Minibinder variants against a DUF1330 domain-containing protein

The target was a DUF1330 domain-containing protein from Gammaproteobacteria.

Target sequence: MAAYLLAVCEVTNRTEELKEYQVKSAELIAKYGGKYVIRGPSAENIEGDGLQGKFVVLSKWQSIDDVHAFVNGDEYQNNVKHLRDGTGNYHIAIYEGA

Starting binder sequence: GNFSDKELEKILEEMINAKDFEKTLKGYFNSFTAKEFKKLLFELAKEIDDVSTSEKVDYDKLDQLMEDYQILLKYFAKKEAEEANQ

Predicted complex (target, then binder):
């Protein structure tokens, strides 16, 4: 069953480390089998302002196990995640699709 | 509005390629309606998505476009407030 990793990102402090995070997280996502399908702001907000100005990162994965290997793995947790510390507010969840 | 969709796309390309995006945008501010700002945000969001999901991502360009988007959003909010007070 396909899995999806969704991050809703409100960047409040754009640092050089955040740029490094973007590069390194993309490399790890590809290594662990994820593919970006959305990465940017909404094209149009239809109702409510909860997503306005926020960046959405959505990646598609072959299984939830692959997502867990990335998200819970040492490479992400120990070497990459900290690069976005203090840069914004992030809401991250895993979904399974049809 | 004051501009066709084609004209807005061309103006966005001009602003993205300008030396100073915000200065160029300020020059157009009084000419744009809030609806035209929405169209510009739509097109810039699409460009950002295209760049960020490409096979080989140009992270310097992506960073610049994301900064431009935040500037554009700021001026959209100002234009909305202006139109609400008319």
């Amino acid at each position: 069953m396909a899995a999806y990793l969704l991050a809703v990102c409100e960047v409040t402090n754009r640092t050089e480390e955040l740029k490094e995070y973007q590069v390194k997280s993309a490399e790890l996502i590809a290594k662990y089998g994820g593919k970006y399908v959305i990465r940017g702001p909404s094209a149009e907000n239809i109702e409510g302002d909860g997503l306005q100005g926020k960046f959405v990162v959505l990646s598609k994965w072959q299984s939830i196990d692959d997502v867990h290997a990335f998200v819970n793995g040492d490479e992400y947790q120990n070497n990459v995640k900290h690069l976005r510390d203090g840069t914004g507010n992030y809401h991250i969840a895993i979904y399974e699709g049809a | 509005g004051n501009f066709s969709d084609k004209e807005l796309e061309k103006i966005l390309e001009e602003m993205i390629n300008a030396k100073d995006f915000e200065k160029t945008l300020k020059g157009y501010f009084n000419s744009f309606t809030a609806k035209e700002f929405k169209k510009l945000l739509f097109e810039l969001a699409k460009e950002i998505d295209d760049v960020s999901t490409s096979e080989k991502v140009d992270y310097d360009k992506l960073d610049q476009l994301m900064e431009d988007y935040q500037i554009l959003l700021k001026y959209f909010a100002k234009k909305e407030a202006e139109e609400a007070n008319q």

All structures and binding effects described here were predicted by computation, and none was measured.

Candidate 1 carried Y59->F and M66->Q in binder helix 4. Y59 had packed against target Q22 and V23 and hydrogen-bonded to R39, while M66 had rested on target F55. Predicted affinity was seemingly about the same as that of the starting sequence, which remained the working design. F59 lost the hydrogen bond but reached target A26, and Q66 added hydrogen bonds to target R14 and Q22. These changes may have offset each other.

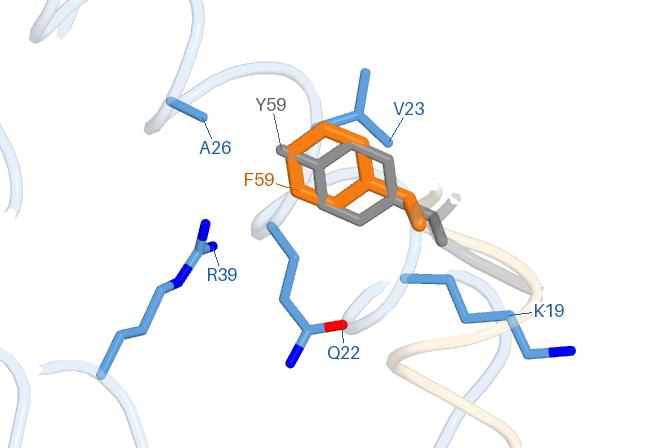
Y59->F near target Q22, V23, A26 and R39, with the old side chain gray, the new one orange and target residues blue. Here and below, any dashes link polar atoms that lie close in one sampled model; the description keeps to bonds found in a majority of the models.

Candidate 2 combined F42->K and D49->Q in helix 3, where F42 had touched target A43 and D49 had hydrogen-bonded to the backbone of target R39. A large improvement in binding was predicted, and both mutations were kept. K42 formed a salt bridge with target E44, and Q49 bonded to the target backbone at both V37 and R39. Binder S52 also gained a backbone hydrogen bond to R39. Charge pairing and the extended bonding could each have contributed.

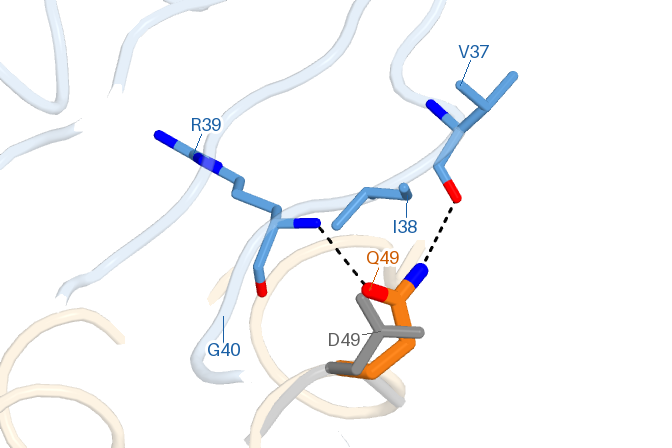
D49->Q beside target V37, I38, R39 and G40.

Candidate 3 introduced A77->K at a helix 4 position without steady target contact. The variant behaved computationally as an improved binder and became the working design. K77 only grazed target Q52, so the contacts did little to explain the gain.

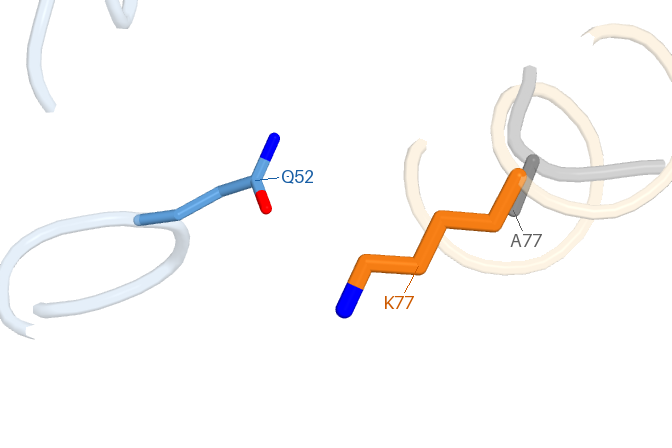
A77->K with target Q52.

Candidate 4 made D60->E and F76->M in helix 4. D60 had formed a salt bridge with target K19, and F76 had brushed target Q52. Predicted binding was roughly at parity with the working design, and neither mutation was retained. Both replacements reproduced the old contacts, which probably explained the similarity, although binder D63 lost its bridge to K19.

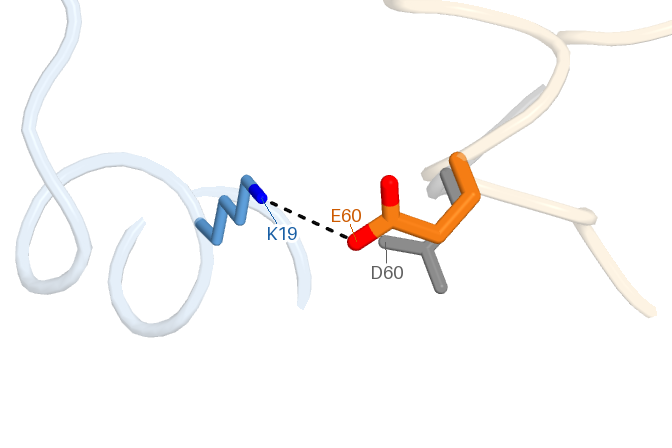
D60->E with target K19.

Candidate 5 paired S52->D in helix 3 with Q70->T in helix 4. S52 had lain against target R39, with hydrogen bonds involving each residue's backbone, and Q70 had bonded to the backbone of target G53. Applied to the working design, the pair was predicted to disfavor binding strongly and was dropped. D52 traded its hydrogen bonds for a salt bridge to R39, T70 made no steady contact, and binder Y59, L62 and D63 also lost interactions. The new charge pair apparently could not compensate.

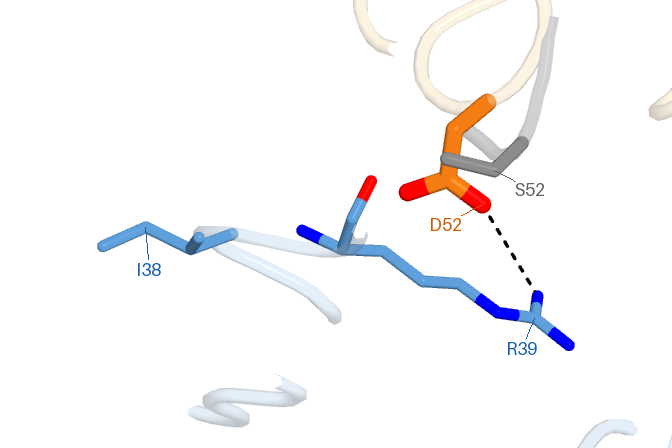
S52->D beside target I38 and R39.

Candidate 6 carried A45->Q and Q49->Y in helix 3. A45 had sat against target P41, while Q49 had touched target I38 and bonded to the R39 backbone. Computed affinity appeared far lower than that of the working design, which was kept. The complex could not be modelled reliably, leaving the new contacts unknown. Larger side chains may have crowded this closely fitted helix.

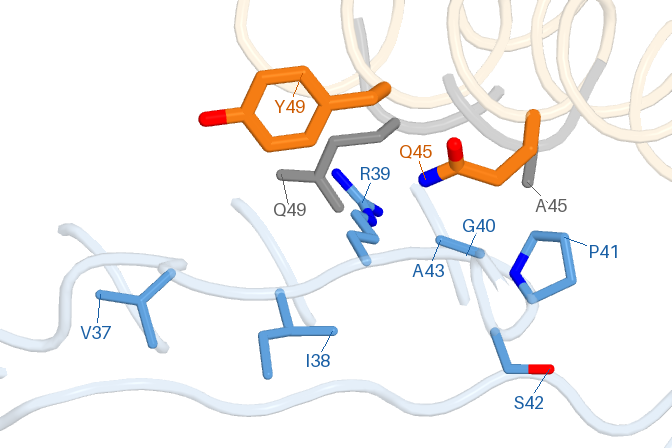
A45->Q and Q49->Y with target residues V37 through A43.

Candidate 7 combined S52->E and Y59->W. Both original residues had packed against and hydrogen-bonded to target R39, and Y59 had also contacted target Q22 and V23. The prediction was a severe impairment of binding, and the pair was discarded. No dependable binding arrangement emerged. Enlarging two residues around the same arginine may have disrupted the fit, but their effects could not be separated.

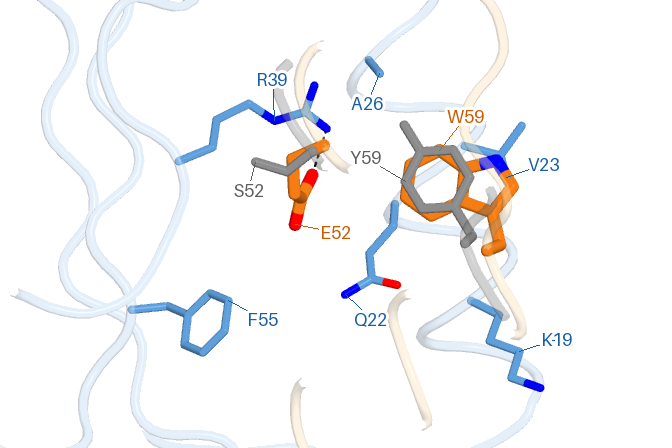
Y59->W and S52->E with target Q22, V23, R39 and F55.

Candidate 8 introduced M66->E and L73->F in helix 4. M66 had contacted target P41 and F55, and L73 had contacted target Q52. The variant was modelled as an improved binder, and both mutations were carried forward. E66 stayed against F55 while adding a salt bridge to target R14 and a hydrogen bond to Q22, and F73 covered target Q52 and G53. Binder E67 also met R14. These gains plausibly outweighed interactions lost by binder Y59, L62 and D63.

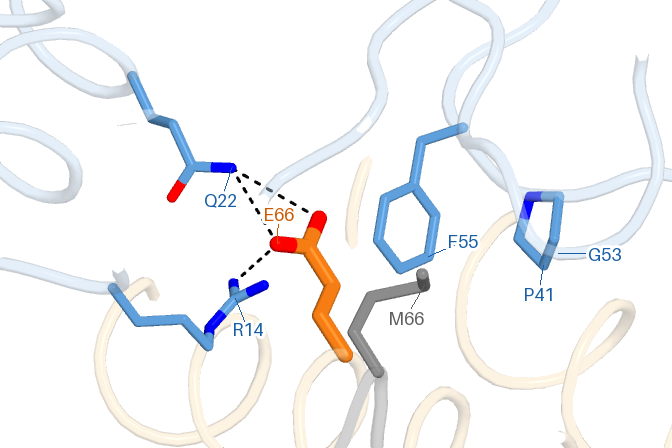
M66->E among target R14, Q22, P41 and F55.

Candidate 9 made the single reversion F73->L, removing the ring that lay on target Q52 and G53. Predicted binding showed a loss relative to the working design, so F73 stayed. Leucine reached only Q52, binder Y69 left target G53 and F55, and binder E66 lost its bond to target Q22. The broad aromatic side chain thus seemed useful in itself, perhaps by seating helix 4.

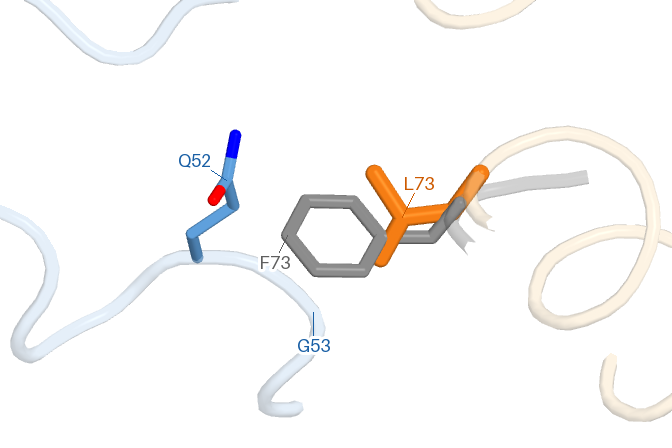
F73->L beside target Q52 and G53.

Candidate 10 paired A45->T with Y69->N in helix 4. Both original residues had touched target P41, and Y69 had also covered target G53 and F55. Together the mutations were predicted to disfavor binding heavily and were not adopted. The binder could not be placed with confidence. A branched residue at 45, loss of the ring at 69, or both may have spoiled the packing around the proline.

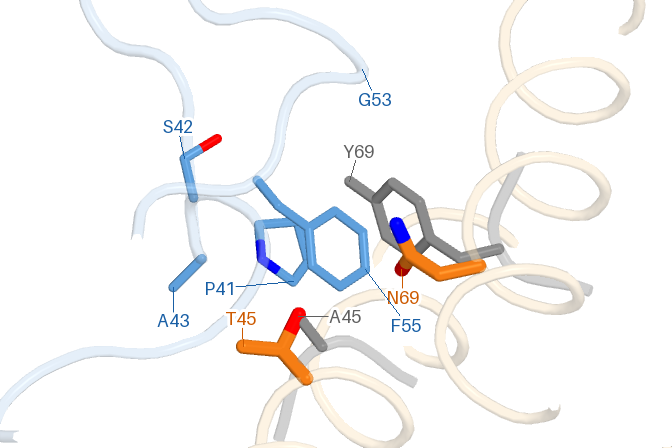
Y69->N and A45->T with target P41, A43, G53 and F55.

Candidate 11 carried D60->Q, L62->Y and D63->W in helix 4. D60 had paired with target K19, L62 had grazed target Q22, and D63 had bridged to target R14 while touching K19. Predicted affinity appeared higher, and this became the working design. Q60 hydrogen-bonded to K19, and Y62 packed against target Q22 and R39. W63 spread across target R14, L18, K19 and Q22, its backbone bonding to R14. Aromatic packing on leucine and the nonpolar stems of long polar residues probably outweighed the lost salt bridges, although no mutation was tested alone.

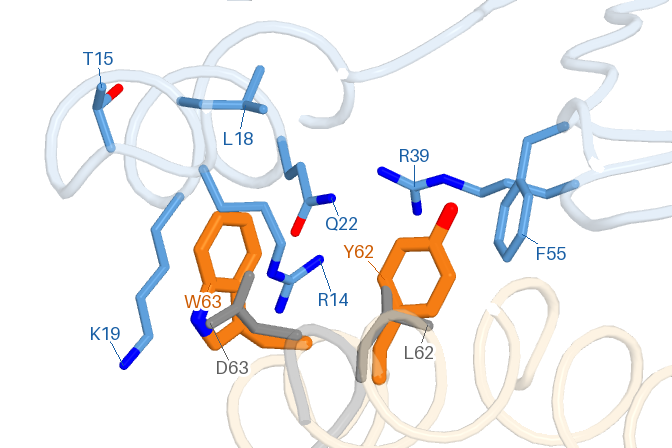
D63->W and L62->Y among target R14, L18, K19, Q22 and R39.

Candidate 12 made S52->W, replacing the serine hydrogen-bonded to target R39. Computation indicated a probable impairment of binding, and serine was retained. W52 touched target Y36 through R39 and still bonded to the R39 backbone, but its own backbone bond disappeared, as did that between binder Q49 and target V37. The bulky ring may have shifted helix 3 along the target strand despite its broader contact.

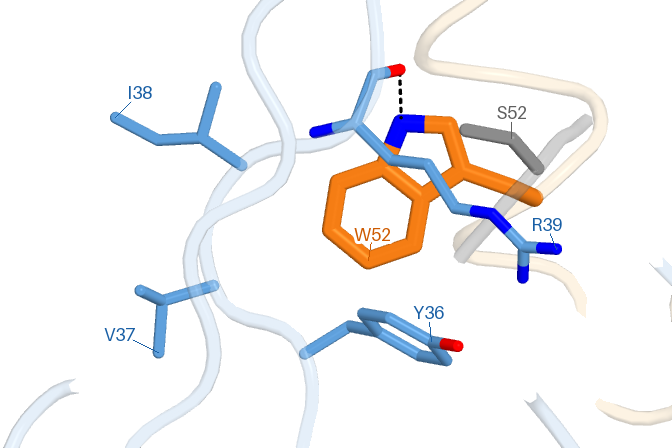
S52->W along target Y36, V37, I38 and R39.

Candidate 13 introduced A45->L at the alanine facing target P41. The variant behaved in the prediction as a severely compromised binder and was set aside. L45 touched target P41 and A43, but binder K42 lost A43 and binder Q49 lost its bond to target V37. This single mutation suggested that the site had room for little more than a methyl group.

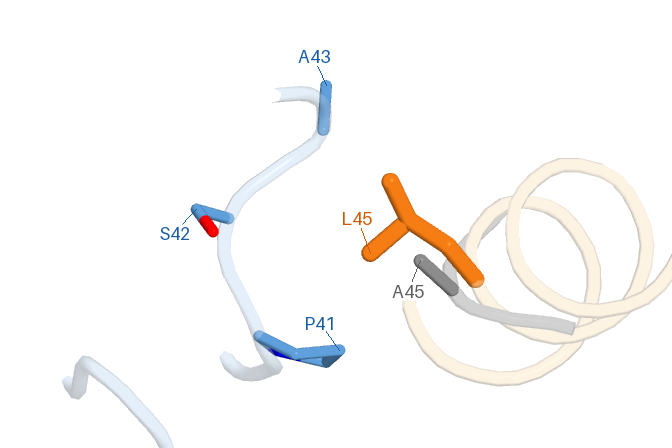
A45->L beside target P41, S42 and A43.

Candidate 14 combined A45->I, E66->D and F73->V. On the target, A45 had contacted P41, E66 had engaged R14, Q22 and F55, and F73 had covered Q52 and G53. Computed binding showed a large loss, leaving the working design unchanged. I45 touched target P41 through A43, D66 kept only the R14 salt bridge, and V73 had no steady contact. Binder I48 also left target P41 and F55. Crowding at 45 and shorter reach at 66 and 73 were all plausible causes.

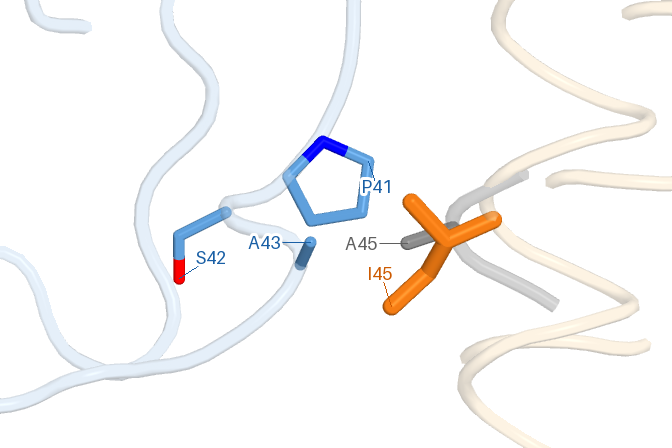
A45->I beside target P41, S42 and A43.

Candidate 15 carried Q70->Y and F73->Y. Q70 had by now been bonding to the backbone of target V11, and F73 had rested on target Q52 and G53. Applied to the working design, the pair was predicted to be roughly binding-neutral and was not kept. Y70 packed against target R14 and F55, while Y73 preserved the ring's contacts. The added packing may have balanced the hydrogen bonds lost at binder positions 70 and 77.

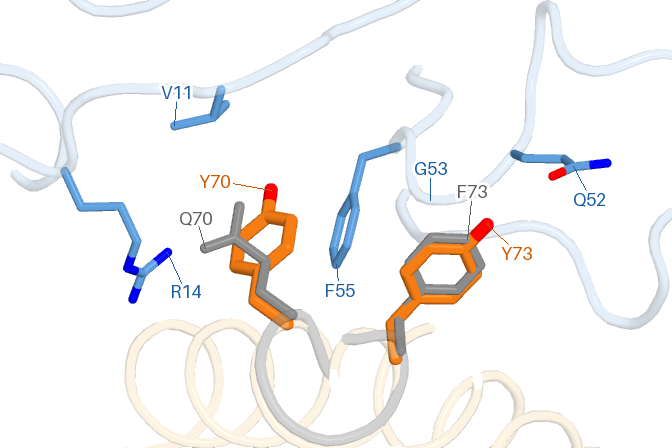
Q70->Y and F73->Y with target V11, R14, Q52, G53 and F55.

Candidate 16 paired Q60->M with W63->K. Q60 had hydrogen-bonded to target K19, and W63 had spanned target R14, L18, K19 and Q22. Modelled affinity seemed far lower than that of the working design, and both mutations were rejected. M60 made no lasting contact, and K63 merely brushed K19. Lost packing, the lost hydrogen bond and a positive charge near R14 and K19 could all have contributed.

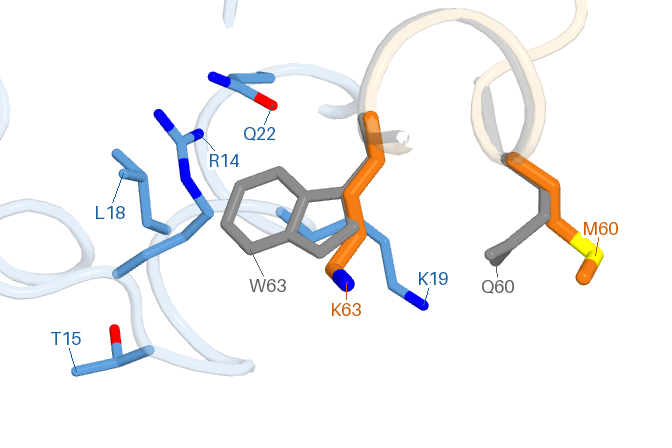
W63->K and Q60->M with target R14, L18, K19 and Q22.

Candidate 17 combined M15->L in helix 1 with Y59->I and F73->Y. M15 had lacked steady contact, Y59 had engaged target Q22, V23 and R39, and F73 had covered target Q52 and G53. A major impairment of binding was predicted, and nothing was carried forward. L15 remained unengaged and Y73 added a hydrogen bond to Q52, but I59 touched only V23. Position 59 was the likeliest cause, since Y73 had been tolerated in candidate 15.

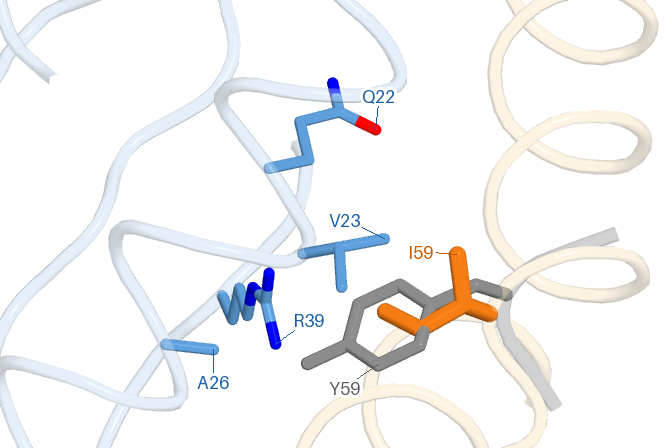
Y59->I with target Q22, V23, A26 and R39.

Candidate 18 made S52->A, removing the hydroxyl that bonded to the backbone of target R39. The variant was modelled as about equivalent to the working design, which kept its serine. A52 retained the packing and its own backbone bond to R39, and binder Q49 gained contact with target I38. Small size therefore seemed to matter more than the hydroxyl.

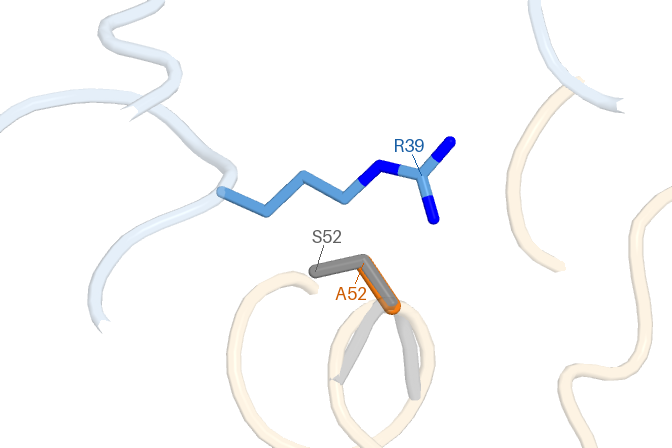
S52->A with target R39.

Candidate 19 carried V57->E, in a binder loop, and Y59->D. V57 had skimmed target R39, while Y59 had bonded to it and packed against target Q22, V23 and R39. Predicted binding showed a loss relative to the working design, and the pair was dropped. E57 made no steady contact, D59 touched only V23, and binder S52 lost its backbone bond to R39. Neither acid paired with the arginine, so the missing ring probably went uncompensated.

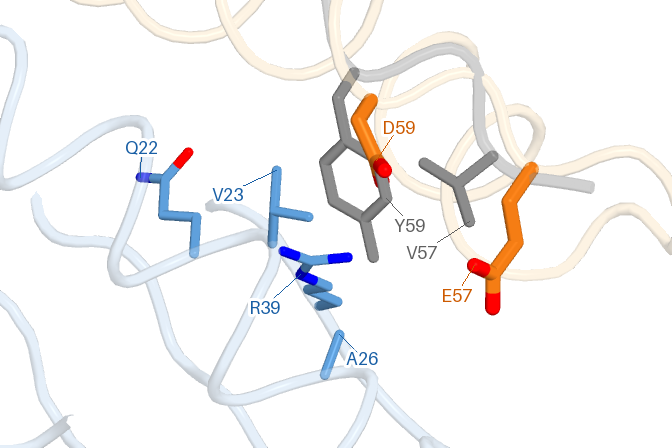
Y59->D and V57->E with target Q22, V23, A26 and R39.

The best design overall was candidate 11, predicted to bind far better than the start. It carried F42->K, D49->Q, D60->Q, L62->Y, D63->W, M66->E, L73->F and A77->K.

Final binder sequence: GNFSDKELEKILEEMINAKDFEKTLKGYFNSFTAKEFKKLLKELAKEIQDVSTSEKVDYQKYWQLEEDYQILFKYFKKKEAEEANQ

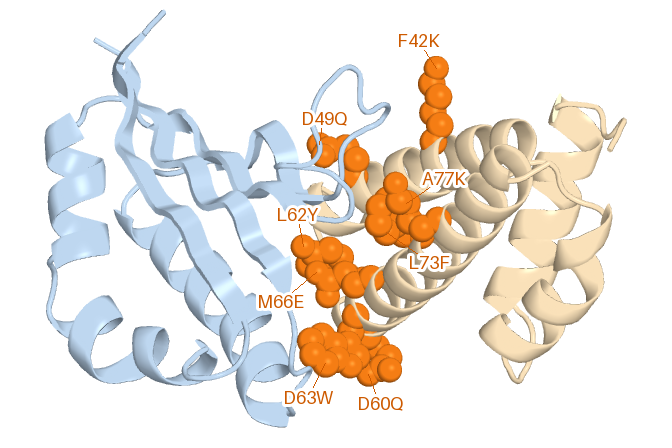
The final complex, with the target pale blue, the binder pale orange and side chains differing from the start as orange spheres.

The predictions favored an interface carried by binder helices 3 and 4. On helix 3, they favored alanine at 45 against target P41 and serine or alanine at 52 against target R39, together with the pair of a lysine at 42 facing target E44 and a glutamine at 49 bonding to the target strand's backbone. On helix 4, they favored aromatic rings at 59, 62 and 63 around target Q22, at 69 against target P41 and F55, and at 73 over target Q52 and G53, although only the last was tested alone. Lysine at 77 helped, while glutamine at 60 and glutamate at 66, facing target K19 and R14 respectively, belonged to favorable combinations. The predictions disfavored larger residues at 45, bulky or acidic residues at 52, and variants lacking the rings at 59, 63, 69 or 73.